Tuning a nanobody against a Ruminococcus conserved domain protein

The binder covers a patch near the C-terminal end of its target, a conserved domain protein from Ruminococcus. The patch joins a helix bearing charged side chains, a short loop, and a strand with exposed phenylalanine and proline rings.

Target sequence: MKKRKFTLKTEFGAEKVKFAISEYLESFIPGGGLYLGLMSWDEDLGCWTSYCDVSTNLPETSFLHVPPENAIYIRDDKYWYPALKEILTDEKLAFPTNRKLSSGYCTYDEWILSDKLKEIAEEIE

Starting nanobody: QVQLQESGGGLVQPGGSLRLSCAASGSISSVTLYGWYRQPPGKQREWVATIFRDGTTYYADSVKGRFAISRDNAKNTVYLQMNDLKPEDTAVYYCNAWTTKSDSWGQGTQVTVSS

Structure prediction before any mutation:
Amino acid sequence: MKKRKFTLKTEFGAEKVKFAISEYLESFIPGGGLYLGLMSWDEDLGCWTSYCDVSTNLPETSFLHVPPENAIYIRDDKYWYPALKEILTDEKLAFPTNRKLSSGYCTYDEWILSDKLKEIAEEIE
Amino acid sequence: QVQLQESGGGLVQPGGSLRLSCAASGSISSVTLYGWYRQPPGKQREWVATIFRDGTTYYADSVKGRFAISRDNAKNTVYLQMNDLKPEDTAVYYCNAWTTKSDSWGQGTQVTVSS
């Protein structure tokens, strides 16, 4: 059985998380054919709830190159992103290309999703 | 900290082969993956290949089937075997060692493919 749930360890505690993914072949937004998010287990509600949007769809004007296949763009968020990077690479779910894009006042890191992530992530609409 | 030293670049004819080496030293136990990147003339640096600690590999579509990334744990060295080289493979090639807290880059080695 493939592992589908993980512990996201931040400075403020540990969250039980799983990945949510959407794949849109008809997307008109460059770099927007894939959505990746995290869901966390809410003990009080007894269900999975949205934790954060991992990927950000960037406007076409942010791309000075053709995005690689299966690329997503992750904002350098100081709260959850460091812990997420450990999960992504340790579990071989994704890897960084070390390309950075700017949009507005934010910087985004380019990551390539592995086939393993696509297999274990929960598809959503 | 991780130090990386690349070697093996040079001038080669189309269809030829080269093997790049990347010797790693320092705090290498924290490295979760190594990568090869390249910067073609006048273009942004682009990803070429990645190898995880357990030997799992990934390749950019443009090099798949022609390039092979590997590592020798005894020598702490990462290799890029480049076969069937094309003029569009001309670039400065960089080795990268990635940890969750930081990454380290080599100095780069020039590969030129021309007839």

All structures and binding effects here come from computation, not from experiment. Residues are numbered sequentially along each chain, without an antibody numbering scheme. Each step makes substitutions in the binder and is compared with the reference, the best design so far.

Step 1 is F52E in CDR2, and the predicted interface is far less stable. F52 rests against target T89, K92 and F95, whereas the glutamate variant has no reliable pose. A possible charge pairing with K92 seems a poor exchange for an aromatic ring.

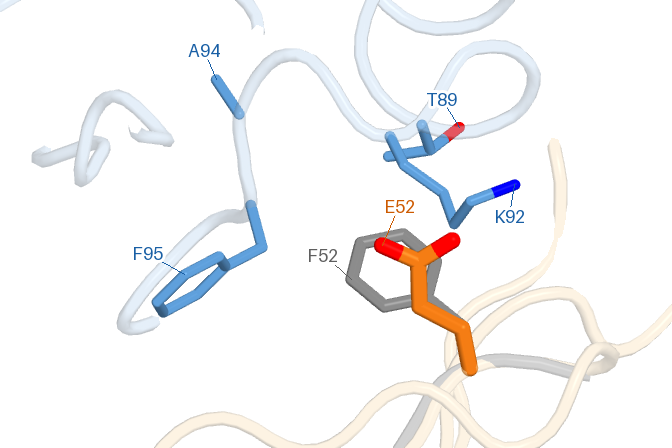
F52E overlaid on the earlier pose near target T89, K92 and F95, with the old side chain gray, the new one orange and target residues blue. Dashes in these pictures mark polar contacts in a single prediction; the discussion ignores those that don't recur across predictions.

Step 2, D54W in CDR2, likely binds far worse than the reference. D54 lies against target K92 and forms a salt bridge with it. Tryptophan removes the charge and adds bulk, either of which could explain why the variant cannot be placed with confidence.

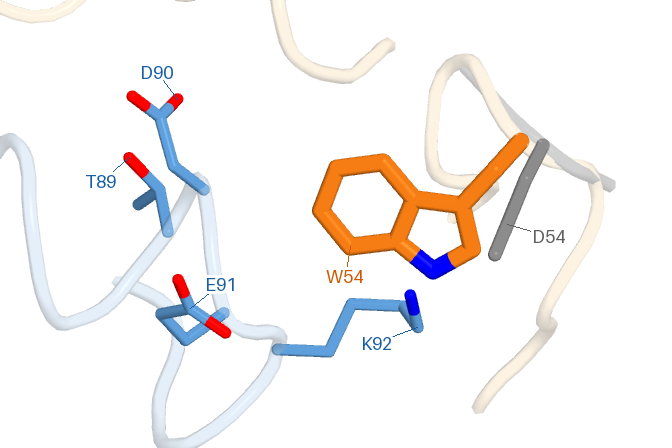
D54W overlaid on the earlier pose near target D90, E91 and K92.

With F52W in step 3, predicted affinity increases. Tryptophan keeps the contacts with target T89, K92 and F95 and also reaches A94, so the larger ring probably fills this site better. In CDR3, binder W98 gains a hydrogen bond to target T89, and binder T100 meets target D90. This variant becomes the reference.

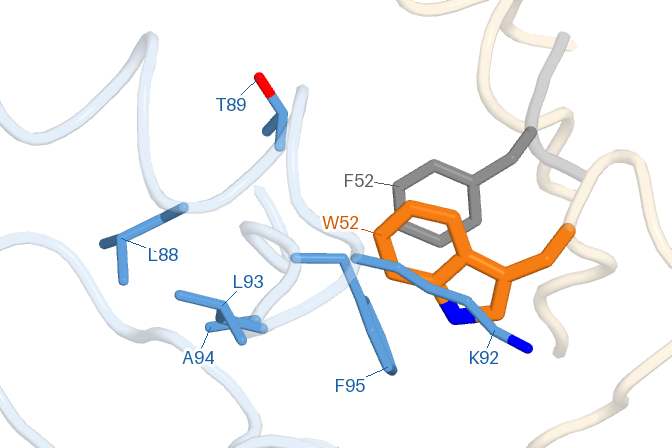
F52W among target T89, K92, A94 and F95.

For step 4, G55D in CDR2, the prediction is essentially unchanged binding. Neither glycine nor aspartate makes lasting contact with the target, which may explain the tolerance. The reference keeps G55.

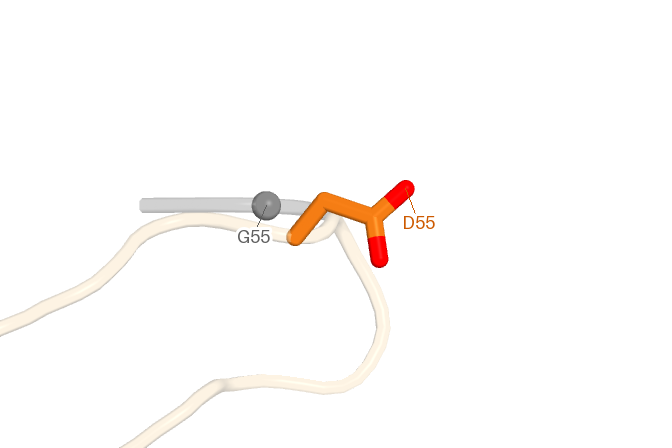
G55D, with no target residue close enough to show.

Think of step 5, W52L, as a large predicted downgrade. The tryptophan spans target T89, K92, A94 and F95, but leucine yields no dependable pose. Hydrophobicity alone appears insufficient where a broad, flat ring fits.

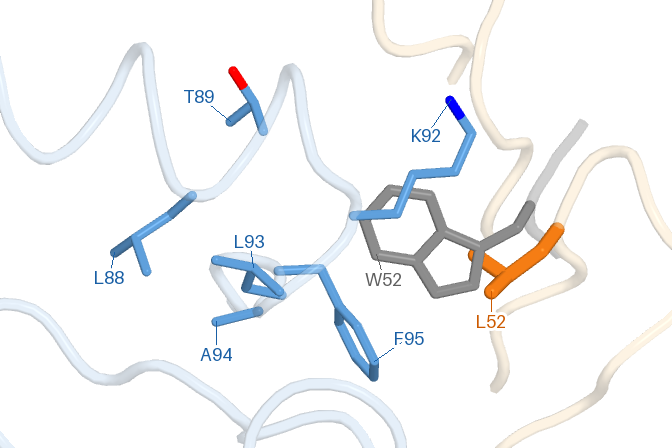
W52L beside target T89, K92, A94 and F95.

Step 6 combines Y58M in CDR2 with T100Y and D103T in CDR3, and modelled binding trails the reference. M58 keeps the tyrosine's contact with target F95 but loses S114. Y100 stays against target E86 and adds hydrogen bonds to K85 and D90, while position 103 still only grazes target N98. Other contacts shift both ways, with binder T50, W52 and D54 losing packing against target F95, A94 and K92 respectively. Those losses may outweigh the new bonds, but no single substitution can be blamed.

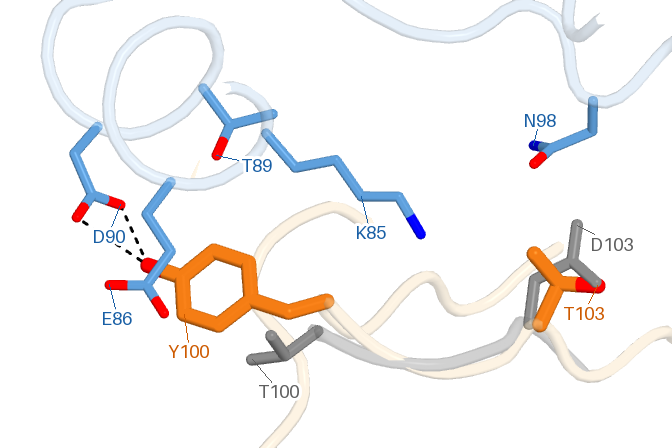
T100Y and D103T near target K85, E86, D90 and N98, with the old binder overlaid on the new pose.

After D103N in step 7, the interface is plausibly more stable. The aspartate only brushes target N98, while asparagine forms a hydrogen bond with it, perhaps because an amide can donate as well as accept. Binder L33 and W47 gain contacts with target F95 and I112 respectively, although the W98 bond to target T89 and the T100 contact with target D90 disappear. N103 is carried forward.

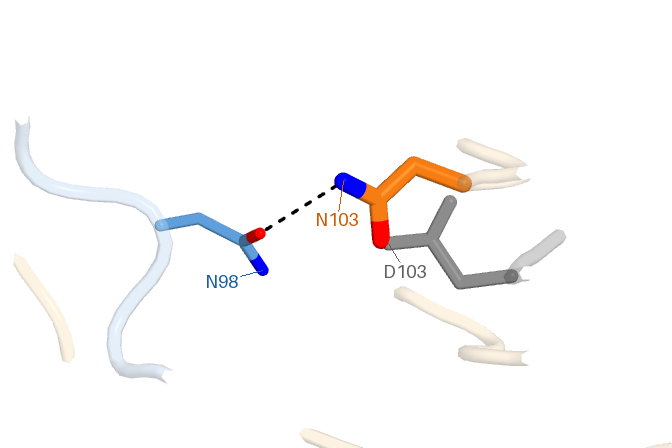
D103N beside target N98.

Step 8 brings together W52Q, D54Y and T100Y, and likely fares far worse than the reference. No trustworthy pose emerges, so the new contacts are unknown. The variant gives up both the ring at 52 and the salt bridge to target K92, and alters the residue facing target E86. Earlier steps make the first two changes likely culprits.

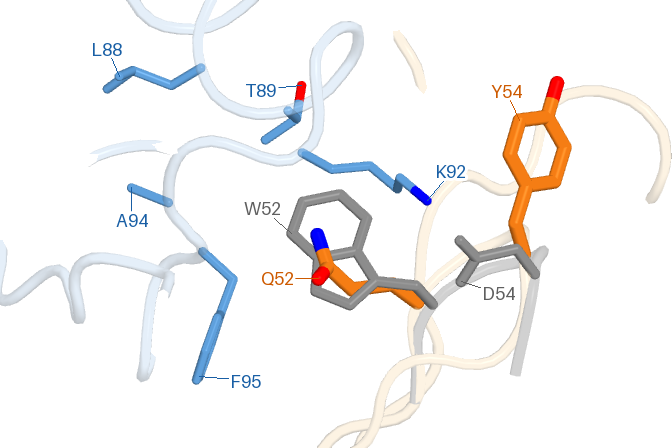
W52Q and D54Y overlaid on the earlier pose near target T89, K92 and F95.

In step 9, G55D, T100S and K101T together raise predicted affinity. Serine lies against target E86 as threonine does, and positions 55 and 101 have no persistent target contact before or after. Binder W98 regains its hydrogen bond to target T89. G55D alone is neutral in step 4, which hints at the CDR3 pair, but the credit cannot be assigned. All three enter the reference.

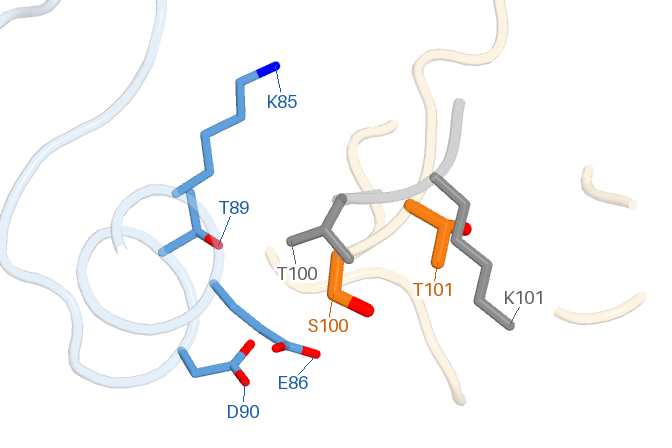
T100S and K101T near target K85, E86, T89 and D90.

Step 10 tries W52L in this new background, and the prediction is greatly weakened binding. Tryptophan's packing against target T89, K92, A94 and F95 again gives way to an uncertain pose. The intervening substitutions do not seem to relieve the need for a ring.

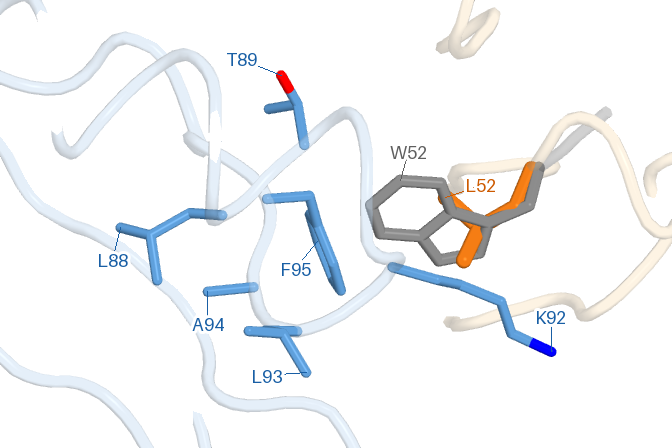
W52L overlaid on the earlier pose near target T89, K92, A94 and F95.

Step 11, S100I, counts as a predicted downgrade. Both residues touch target E86, and binder T32 gains a contact with target T89. However, binder Y37 loses its hydrogen bond to the target P96 backbone, binder T56 loses one to target K92, and binder W47 leaves target I112. A bulkier, nonpolar side chain beside the acidic helix may nudge the whole binder out of position.

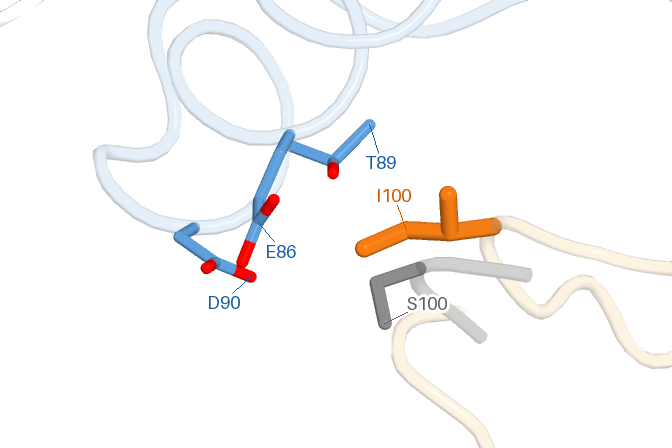
S100I near target E86, T89 and D90.

With D54E, Y58W and S100K in step 12, computed binding falls far behind the reference. E54 preserves the salt bridge to target K92. W58 still meets target F95 and S114 but lacks the tyrosine's hydrogen bond to the D115 backbone. K100 adds salt bridges to target E86 and D90 and a backbone hydrogen bond to K85. Yet the Y37 and T56 bonds lost in step 11 vanish again, and binder W52 leaves target A94. Attractive charge pairs apparently cannot rescue this combination.

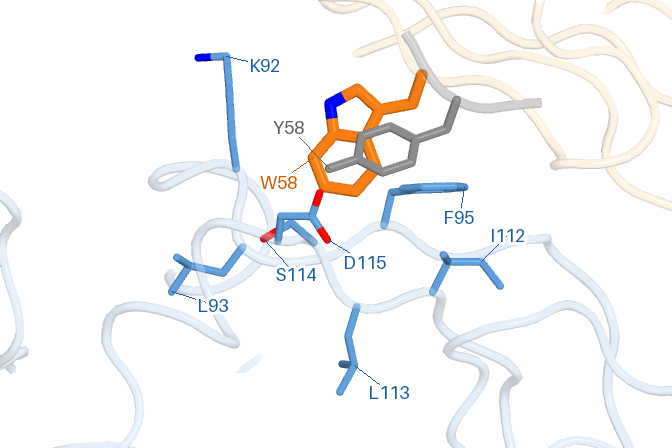
Y58W near target F95, S114 and D115.

Step 13, N96H in CDR3, leaves the predicted interface far less stable. The asparagine hardly reaches target N98, whereas histidine forms a hydrogen bond with it, and binder W47 loses target I112. These small contact changes do not explain so large a drop.

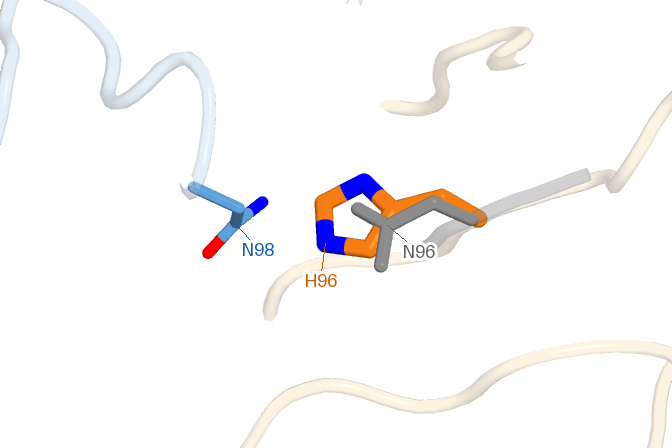
N96H beside target N98.

Step 14 joins L33Y in CDR1 with D54E and N96D, and likely binds far worse than the reference. Y33 touches target F95 as leucine does, and position 96 remains marginal to target N98, but E54 loses the salt bridge to target K92. Hydrogen bonds from binder Y37 to target N98 and binder T56 to target K92 also go. Binder W52 trades target T89 for S114 and binder W47 picks up target P68, suggesting a shifted pose. Since E54 holds its salt bridge in step 12, glutamate alone need not be the cause.

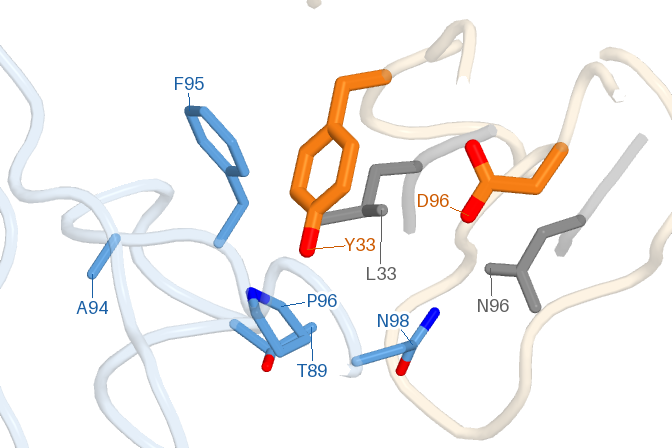
L33Y and N96D near target F95, P96 and N98.

Following N103D in step 15, predicted affinity decreases. The hydrogen bond to target N98 fades to a glancing contact, and a new backbone bond between binder S100 and target T89 does not compensate. This reversal of step 7 supports a preference for the neutral amide.

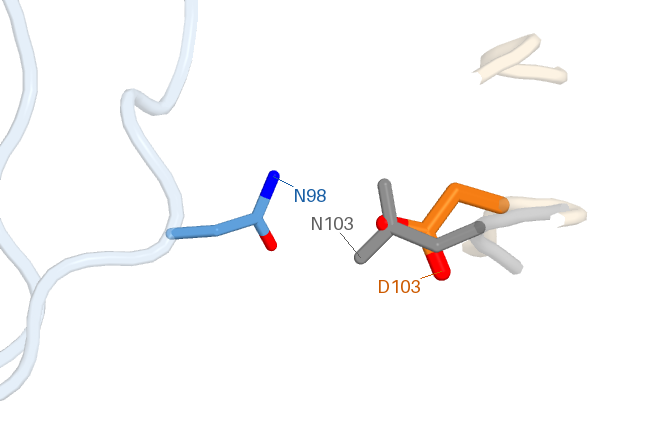
N103D beside target N98.

For step 16, W98T, the prediction is weakened binding. The tryptophan covers target K85, T89 and P96 and forms a hydrogen bond with T89, while threonine only skims T89. It is probably too short to bridge the target's helix and strand.

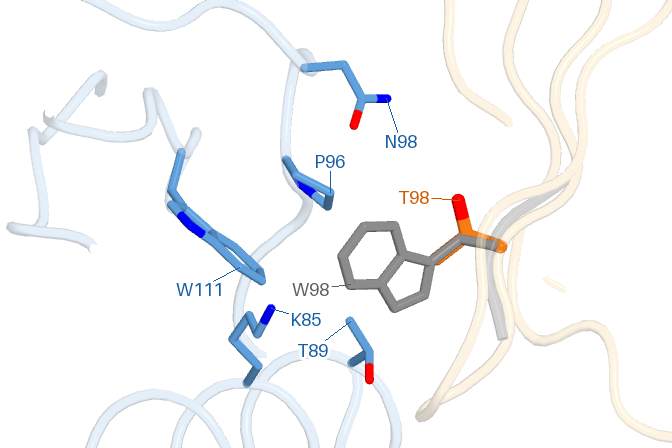
W98T among target K85, T89, P96 and W111.

The best design overall comes from step 9 and carries F52W, G55D, T100S, K101T and D103N. Its interface is modelled with confidence, and it is predicted to bind far better than the starting nanobody.

Final nanobody: QVQLQESGGGLVQPGGSLRLSCAASGSISSVTLYGWYRQPPGKQREWVATIWRDDTTYYADSVKGRFAISRDNAKNTVYLQMNDLKPEDTAVYYCNAWTSTSNSWGQGTQVTVSS

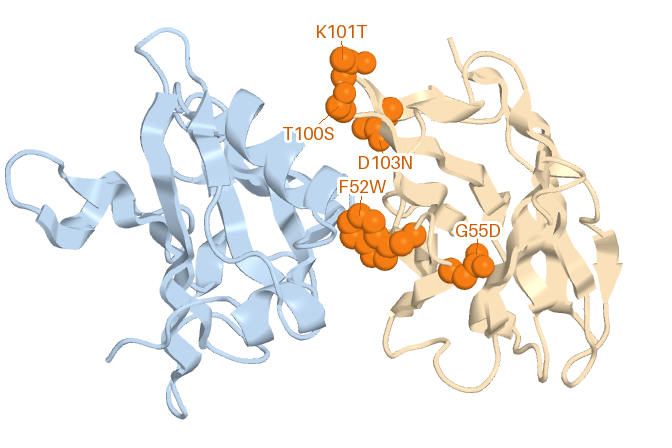
The final complex, with the target pale blue, the binder pale orange and side chains that differ from the start as orange spheres.

Against this target, the predictions favor an aromatic ring at binder position 52, preferably tryptophan, over target T89, K92, A94 and F95, with a second tryptophan at 98 reaching the helix. Binder L33, W47, T50 and Y58 complete the cover of target F95. Around that core, they favor aspartate at 54 for target K92, asparagine at 103 for target N98, and a small polar residue at 100 beside target E86. Binder Y37, T56 and Y58 supply hydrogen bonds that several weaker variants lose. The predictions argue against nonaromatic residues at 52, bulky rings at 54, histidine at 96, shrinking W98, and adding contacts at 100 at the expense of the rest of the interface.